# Nanobody variants against an MmcQ/YjbR family protein

A loop phenylalanine, directly after a strand histidine, is the most distinctive residue of this site on the MmcQ/YjbR family DNA-binding protein from Micromonosporaceae. The binder is a nanobody (VHH). All structures and binding outcomes here come from computation, and none is an experimental measurement.

Target sequence: MVSPETVSSIALSLPGAHQSAHFDVTDFRVSNKIFCTLPKPGVMGMRIDVAEQAALISEDPATFSAPDNRYGQSGWTFVELATVDPAQLRELITDAWRRLASKKLQAELDEAAAS

Starting nanobody: QVQLVESGGGLVQPGGSLRLSCAASGFESEGIEIIIMGWFRQAPGQGLEAVAAIFLILDTTYYADSVKGRFTISRDNSKNTLYLQMNSLRAEDTAVYYCAATSLDSSGYDGLEDYWGQGTLVTVSS

Numbering is sequential along each chain and follows no antibody scheme. Each round alters the template, the best design so far, and is compared with it.

## 1. Positions 34 and 109

The binder changes are isoleucine 34 to threonine in CDR1 and tyrosine 109 to glutamine in CDR3. The starting nanobody cannot be placed reliably on the target, so their original contacts are unknown. The variant scores below the template. Its placement is also uncertain, leaving no structural explanation.

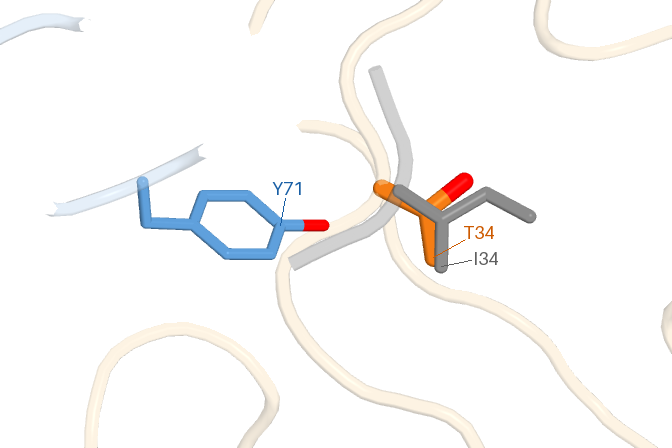
Isoleucine 34 to threonine near target Tyr71, with the old binder overlaid on the new pose, the old side chain gray, the new one orange and the target blue. These views use one predicted model apiece and draw its polar contacts as dashes; the description keeps to bonds found in a majority of the models.

## 2. Positions 57 and 109

This round changes binder isoleucine 57 to leucine in CDR2 and tyrosine 109 to glutamate, again with no known contacts beforehand. The pair is predicted to weaken binding. No dependable arrangement emerges to suggest why.

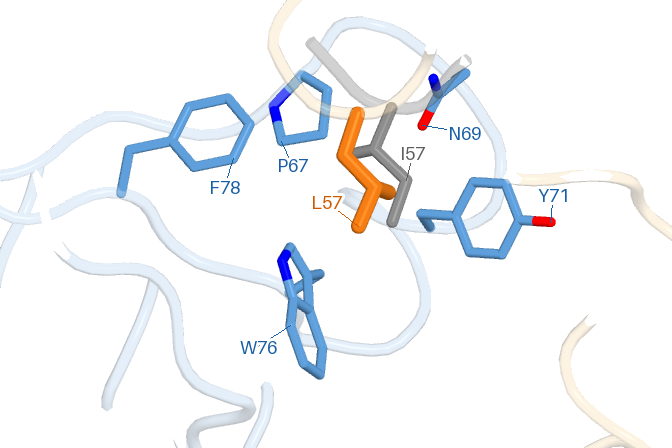
Isoleucine 57 to leucine, with target Pro67, Asn69, Tyr71, Trp76 and Phe78.

## 3. Positions 102 and 113

CDR3 receives two changes, threonine 102 to valine and glutamate 113 to phenylalanine, at residues with no assignable partners. This variant scores far above the template and replaces it. The complex is now well defined: Val102 rests against target His22, and Phe113 against both His22 and Phe23. Nonpolar side chains probably cover these rings better than a hydroxyl and a carboxylate, although this round cannot apportion the gain.

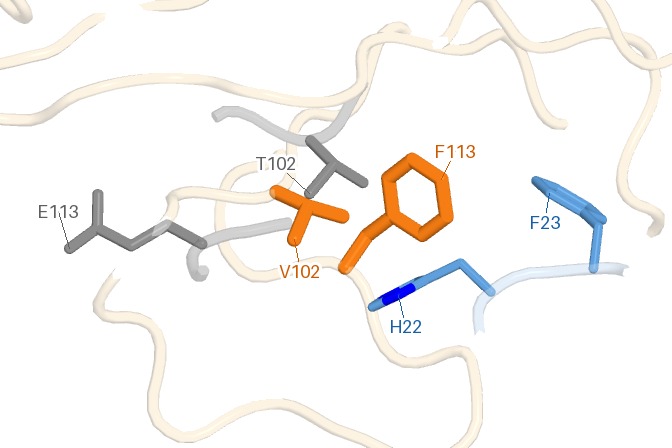
Threonine 102 to valine and glutamate 113 to phenylalanine, with target His22 and Phe23.

## 4. Position 62

Changing tyrosine 62 to serine shortens a CDR2 side chain that lies against target Phe23. The change is predicted to be harmful. Ser62 still touches Phe23 and hydrogen-bonds to target Asp24, while binder Phe40 also reaches Phe23. However, binder Phe55 leaves target His22 and Phe23 for Pro39, and binder Ser106 loses its backbone hydrogen bond to target Asn32. The tyrosine ring may organize the packing around Phe23.

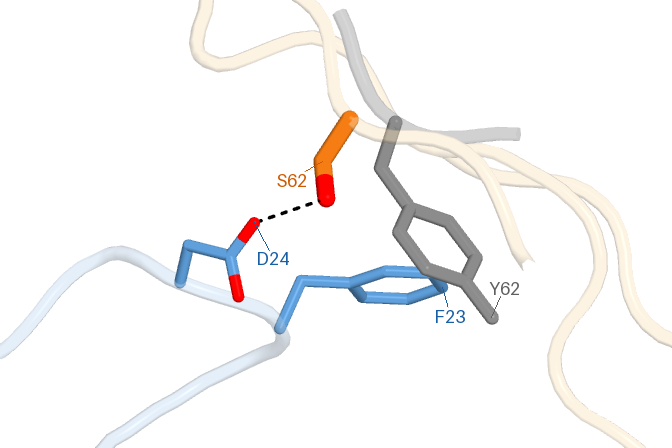
Tyrosine 62 to serine, with target Phe23 and Asp24.

## 5. Positions 33 and 111

The binder changes are glutamate 33 to tyrosine and glycine 111 to histidine. Glu33, in CDR1, forms a salt bridge with target Arg47 and touches Tyr71; Gly111, in CDR3, shares a backbone hydrogen bond with target Ala21. By the model, the variant is less likely to bind. His111 keeps that bond and adds contacts with Ala21, whereas Tyr33 merely leans on Arg47. Losing the charge pair is a plausible cause, though it is not tested alone.

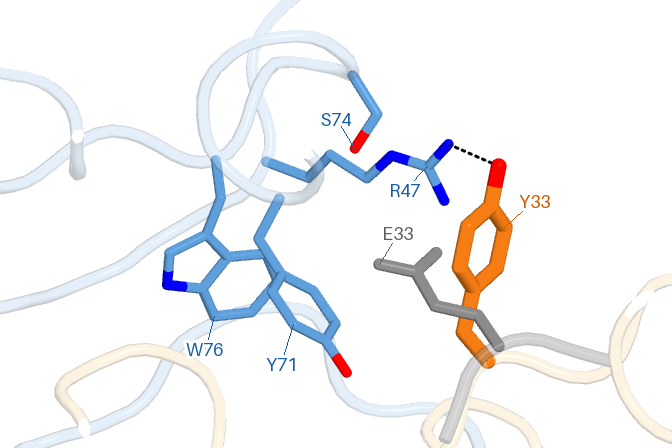
Glutamate 33 to tyrosine, with target Arg47, Tyr71, Ser74 and Trp76.

## 6. Position 35

The change is isoleucine 35 to tyrosine, at a CDR1 residue that only grazes target Ile34 and Tyr71. It is predicted to strengthen binding and is carried forward. Tyr35 lies against target Ile34 and Thr37, suggesting that the longer side chain fills available space. Nearby, binder Asp105 meets target Lys33, the backbone of binder Ser106 switches its hydrogen bond from target Asn32 to Arg29, and binder Glu33 loses touch with target Tyr71.

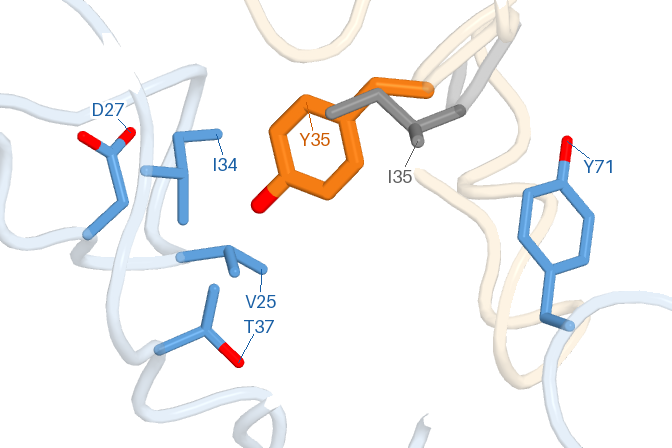
Isoleucine 35 to tyrosine, with target Val25, Asp27, Ile34, Thr37 and Tyr71.

## 7. Position 35

Changing binder tyrosine 35 to aspartate puts a short acid in place of the ring contacting target Ile34 and Thr37. The variant scores far below the template and no longer has a reliable placement. Lost packing, together with a charge beside a nonpolar side chain, may be responsible.

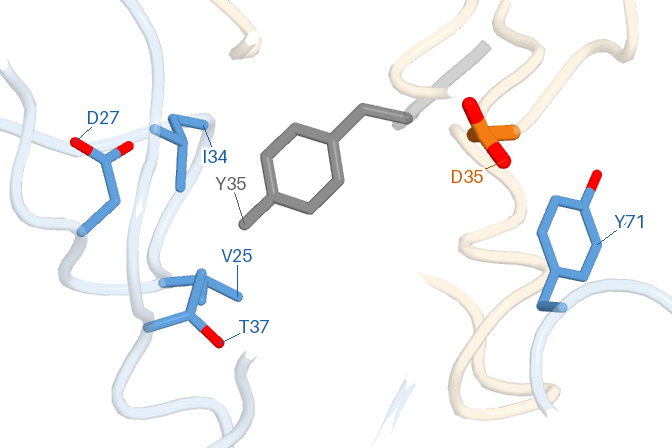
Tyrosine 35 to aspartate, with target Val25, Asp27, Ile34, Thr37 and Tyr71.

## 8. Position 113

This round changes phenylalanine 113 to histidine, where CDR3 covers target His22 and Phe23. The change is predicted to diminish binding sharply. The complex becomes too uncertain for contacts to be read. A smaller, more polar ring apparently cannot substitute, which points to Phe113 being important in its own right.

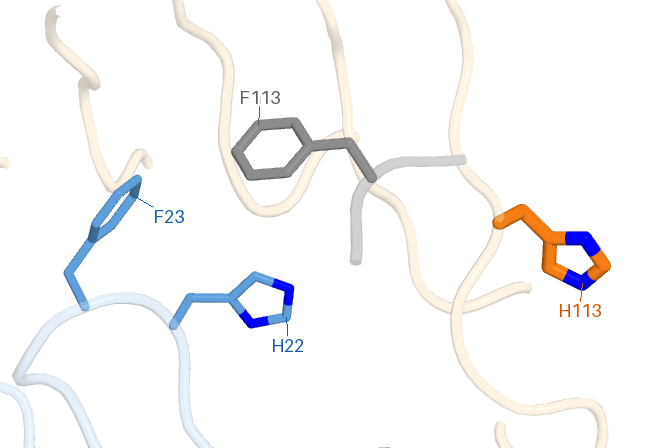
Phenylalanine 113 to histidine near target His22 and Phe23, with the variant overlaid on the earlier pose.

## 9. Positions 111 and 113

The CDR3 changes are glycine 111 to glutamate and phenylalanine 113 to asparagine. The glycine bonds to the backbone of target Ala21, and the phenylalanine contacts target His22 and Phe23. Together they are predicted to be very harmful. Neither new residue holds a steady contact, and binder Leu112 loses its backbone hydrogen bond to His22. Given round 8, removing the phenyl ring could suffice, though glutamate may contribute.

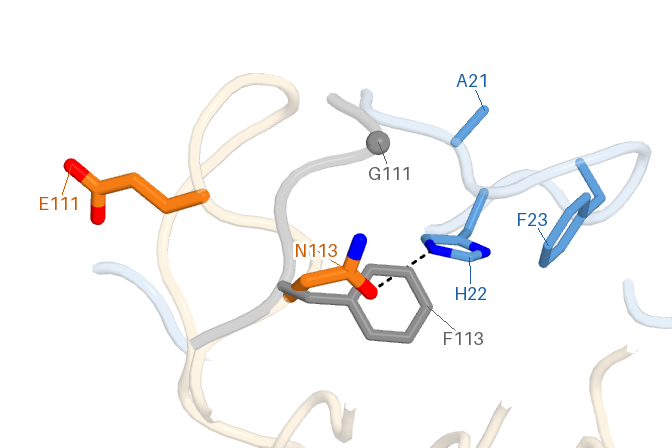
Glycine 111 to glutamate and phenylalanine 113 to asparagine, with target Ala21, His22 and Phe23.

## 10. Positions 36 and 55

Isoleucine 36 to valine in CDR1 accompanies phenylalanine 55 to methionine in CDR2. Both original residues touch target His22, and Phe55 also meets target Phe23 and Val25. The model makes this variant far less likely to bind. Val36 hardly reaches the two rings, Met55 retains only Val25, and binder Asp105 leaves target Lys33. Both changes thin the packing around His22, so either could account for the loss.

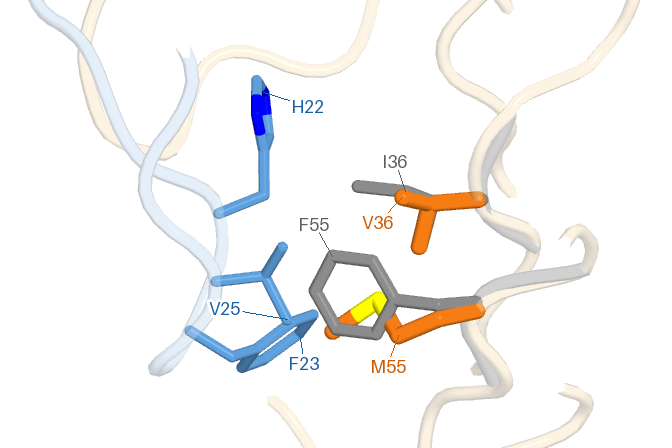
Isoleucine 36 to valine and phenylalanine 55 to methionine, with target His22, Phe23 and Val25.

## 11. Positions 35 and 109

The binder changes are tyrosine 35 to histidine and tyrosine 109 to aspartate. Tyr35 contacts target Ile34 and Thr37, while Tyr109 just brushes target His22. The pair scores below the template. His35 keeps Ile34 but not Thr37, and Asp109 makes only marginal contact with target Ser20. Shorter reach at position 35 would fit the earlier rounds, but the new charge may also matter.

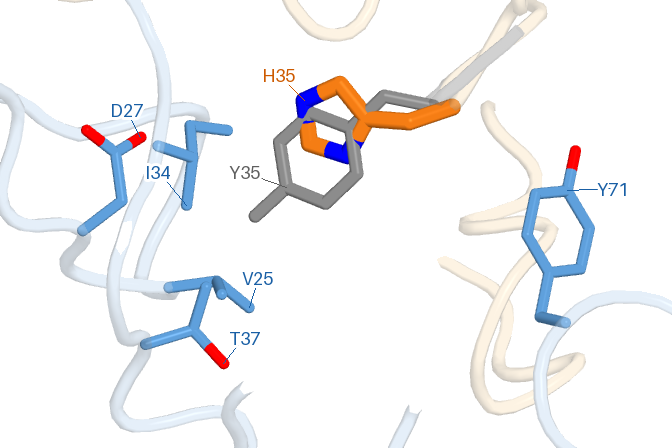
Tyrosine 35 to histidine, with target Val25, Asp27, Ile34, Thr37 and Tyr71.

## 12. Positions 58 and 106

This round combines leucine 58 to threonine in CDR2 with serine 106 to proline in CDR3. Leu58 sits against target Lys40 and Phe78, and the Ser106 backbone hydrogen-bonds to target Arg29. The combination is predicted to boost binding, and both changes enter the template. Thr58 contacts target Pro39 and Phe78. Pro106 rests on target Arg29 and Ile34 and makes a backbone hydrogen bond to Asn32, while binder Leu56 gains one to target Asn69. Proline may stiffen CDR3 and threonine may let CDR2 settle closer, but their effects are not separated.

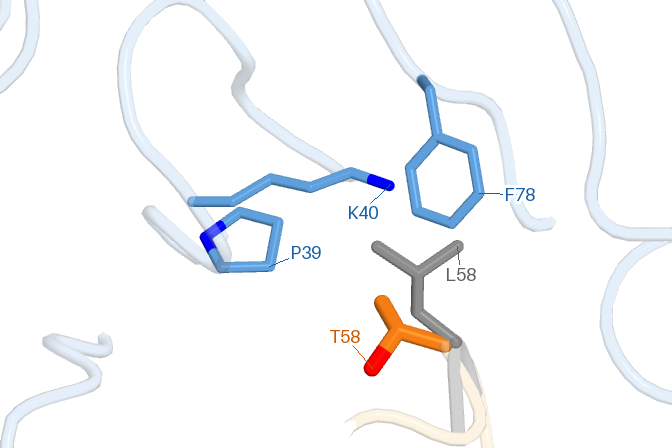
Leucine 58 to threonine, with target Pro39, Lys40 and Phe78.

## 13. Positions 103 and 104

The CDR3 changes are serine 103 to tyrosine and leucine 104 to tyrosine. Ser103 scarcely meets target Ile34, whereas Leu104 pairs with that residue's backbone and packs against it and target Trp76. Binding is predicted to weaken greatly. Tyr104 touches target Lys33 and Ile34 but loses the backbone bond and Trp76, and Tyr103 only skims target Arg29. Binder Asp105 and Pro106 also lose contacts, suggesting that the added bulk displaces this stretch.

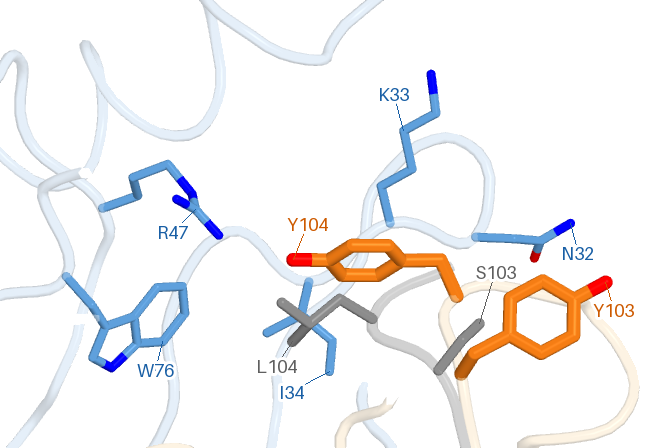
Serine 103 to tyrosine and leucine 104 to tyrosine, with target Asn32, Lys33, Ile34, Arg47 and Trp76.

## 14. Positions 34 and 111

Binder isoleucine 34 to tyrosine is paired with glycine 111 to serine. The original residues hydrogen-bond through their backbones to target Tyr71 and Ala21, respectively. The result scores far below the template and cannot be positioned with confidence. Larger side chains might disturb these close backbone approaches, but no contacts are available to confirm this.

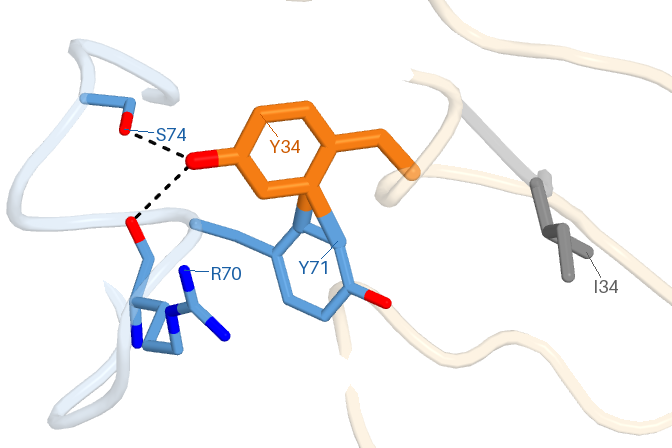
Isoleucine 34 to tyrosine, with target Arg70, Tyr71 and Ser74.

## 15. Positions 106 and 109

CDR3 receives proline 106 to tyrosine and tyrosine 109 to glutamine. Pro106 contacts target Arg29, Asn32 and Ile34, and in this template Tyr109 both touches and hydrogen-bonds to target His18. The pair is predicted to be harmless but no more helpful, so the template stays. Both new residues make only glancing contacts, and binder Asp105 leaves target Lys33. Gains elsewhere may compensate: binder Tyr35 touches target Thr37, while binder Ser103 and Asp110 hydrogen-bond to target Arg29 and Ala21, respectively.

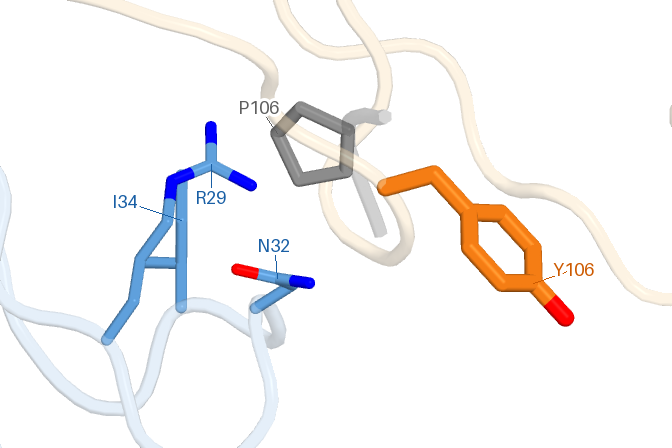
Proline 106 to tyrosine, with target Arg29, Asn32 and Ile34.

## 16. Position 57

The change is isoleucine 57 to phenylalanine. This CDR2 isoleucine nestles among target Tyr71, Trp76 and Phe78, with a backbone hydrogen bond to Asn69. The change is predicted to diminish binding. Phe57 keeps Tyr71 and Trp76 but loses Phe78 and the hydrogen bond. Binder Leu104 also leaves Trp76, although binder Tyr35 gains target Thr37. The ring probably fits this aromatic cluster less well than the compact isoleucine.

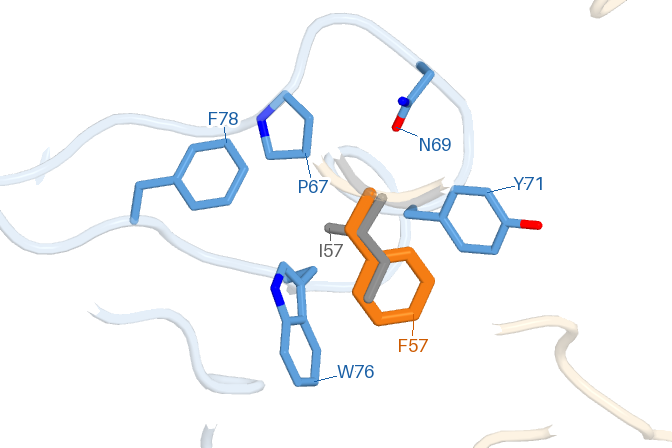
Isoleucine 57 to phenylalanine, with target Pro67, Asn69, Tyr71, Trp76 and Phe78.

## The best design and what the target favors

The round 12 design ranks highest and scores far above the start. It carries isoleucine 35 to tyrosine, leucine 58 to threonine, threonine 102 to valine, serine 106 to proline and glutamate 113 to phenylalanine.

Final nanobody: QVQLVESGGGLVQPGGSLRLSCAASGFESEGIEIYIMGWFRQAPGQGLEAVAAIFLITDTTYYADSVKGRFTISRDNSKNTLYLQMNSLRAEDTAVYYCAAVSLDPSGYDGLFDYWGQGTLVTVSS

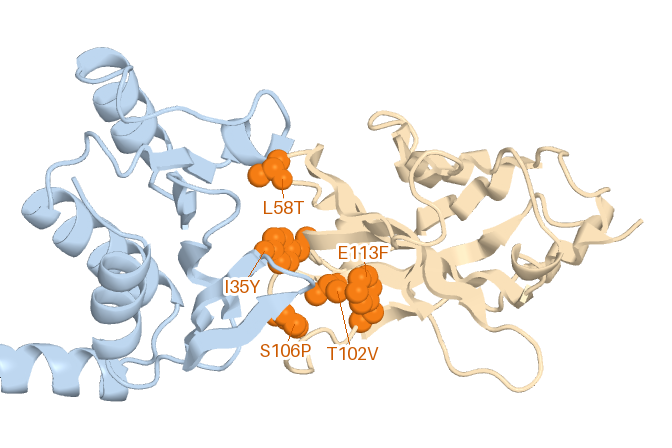
The whole final complex, with the target pale blue, the binder pale orange and side chains that differ from the start as orange spheres.

The predictions chiefly favor a nonpolar, ring-rich enclosure for target His22 and Phe23, built from binder Ile36, Phe55, Tyr62, Val102 and Phe113. They also favor tyrosine at binder position 35 against target Ile34, and aliphatic side chains at binder positions 57 and 104 beside target Trp76. Binder Thr58 and Pro106 are favored as a pair, although positions 106 and 109 tolerate a joint replacement.

On the evidence of paired changes, it appears best to preserve the salt bridge from binder Glu33 to target Arg47, along with the backbone hydrogen bonds of binder Ile34, Leu104 and Gly111. The predictions disfavor smaller or more polar side chains around target His22 and Phe23, aspartate at binder position 35, and added aromatic bulk at binder position 57 or at 103 and 104 together.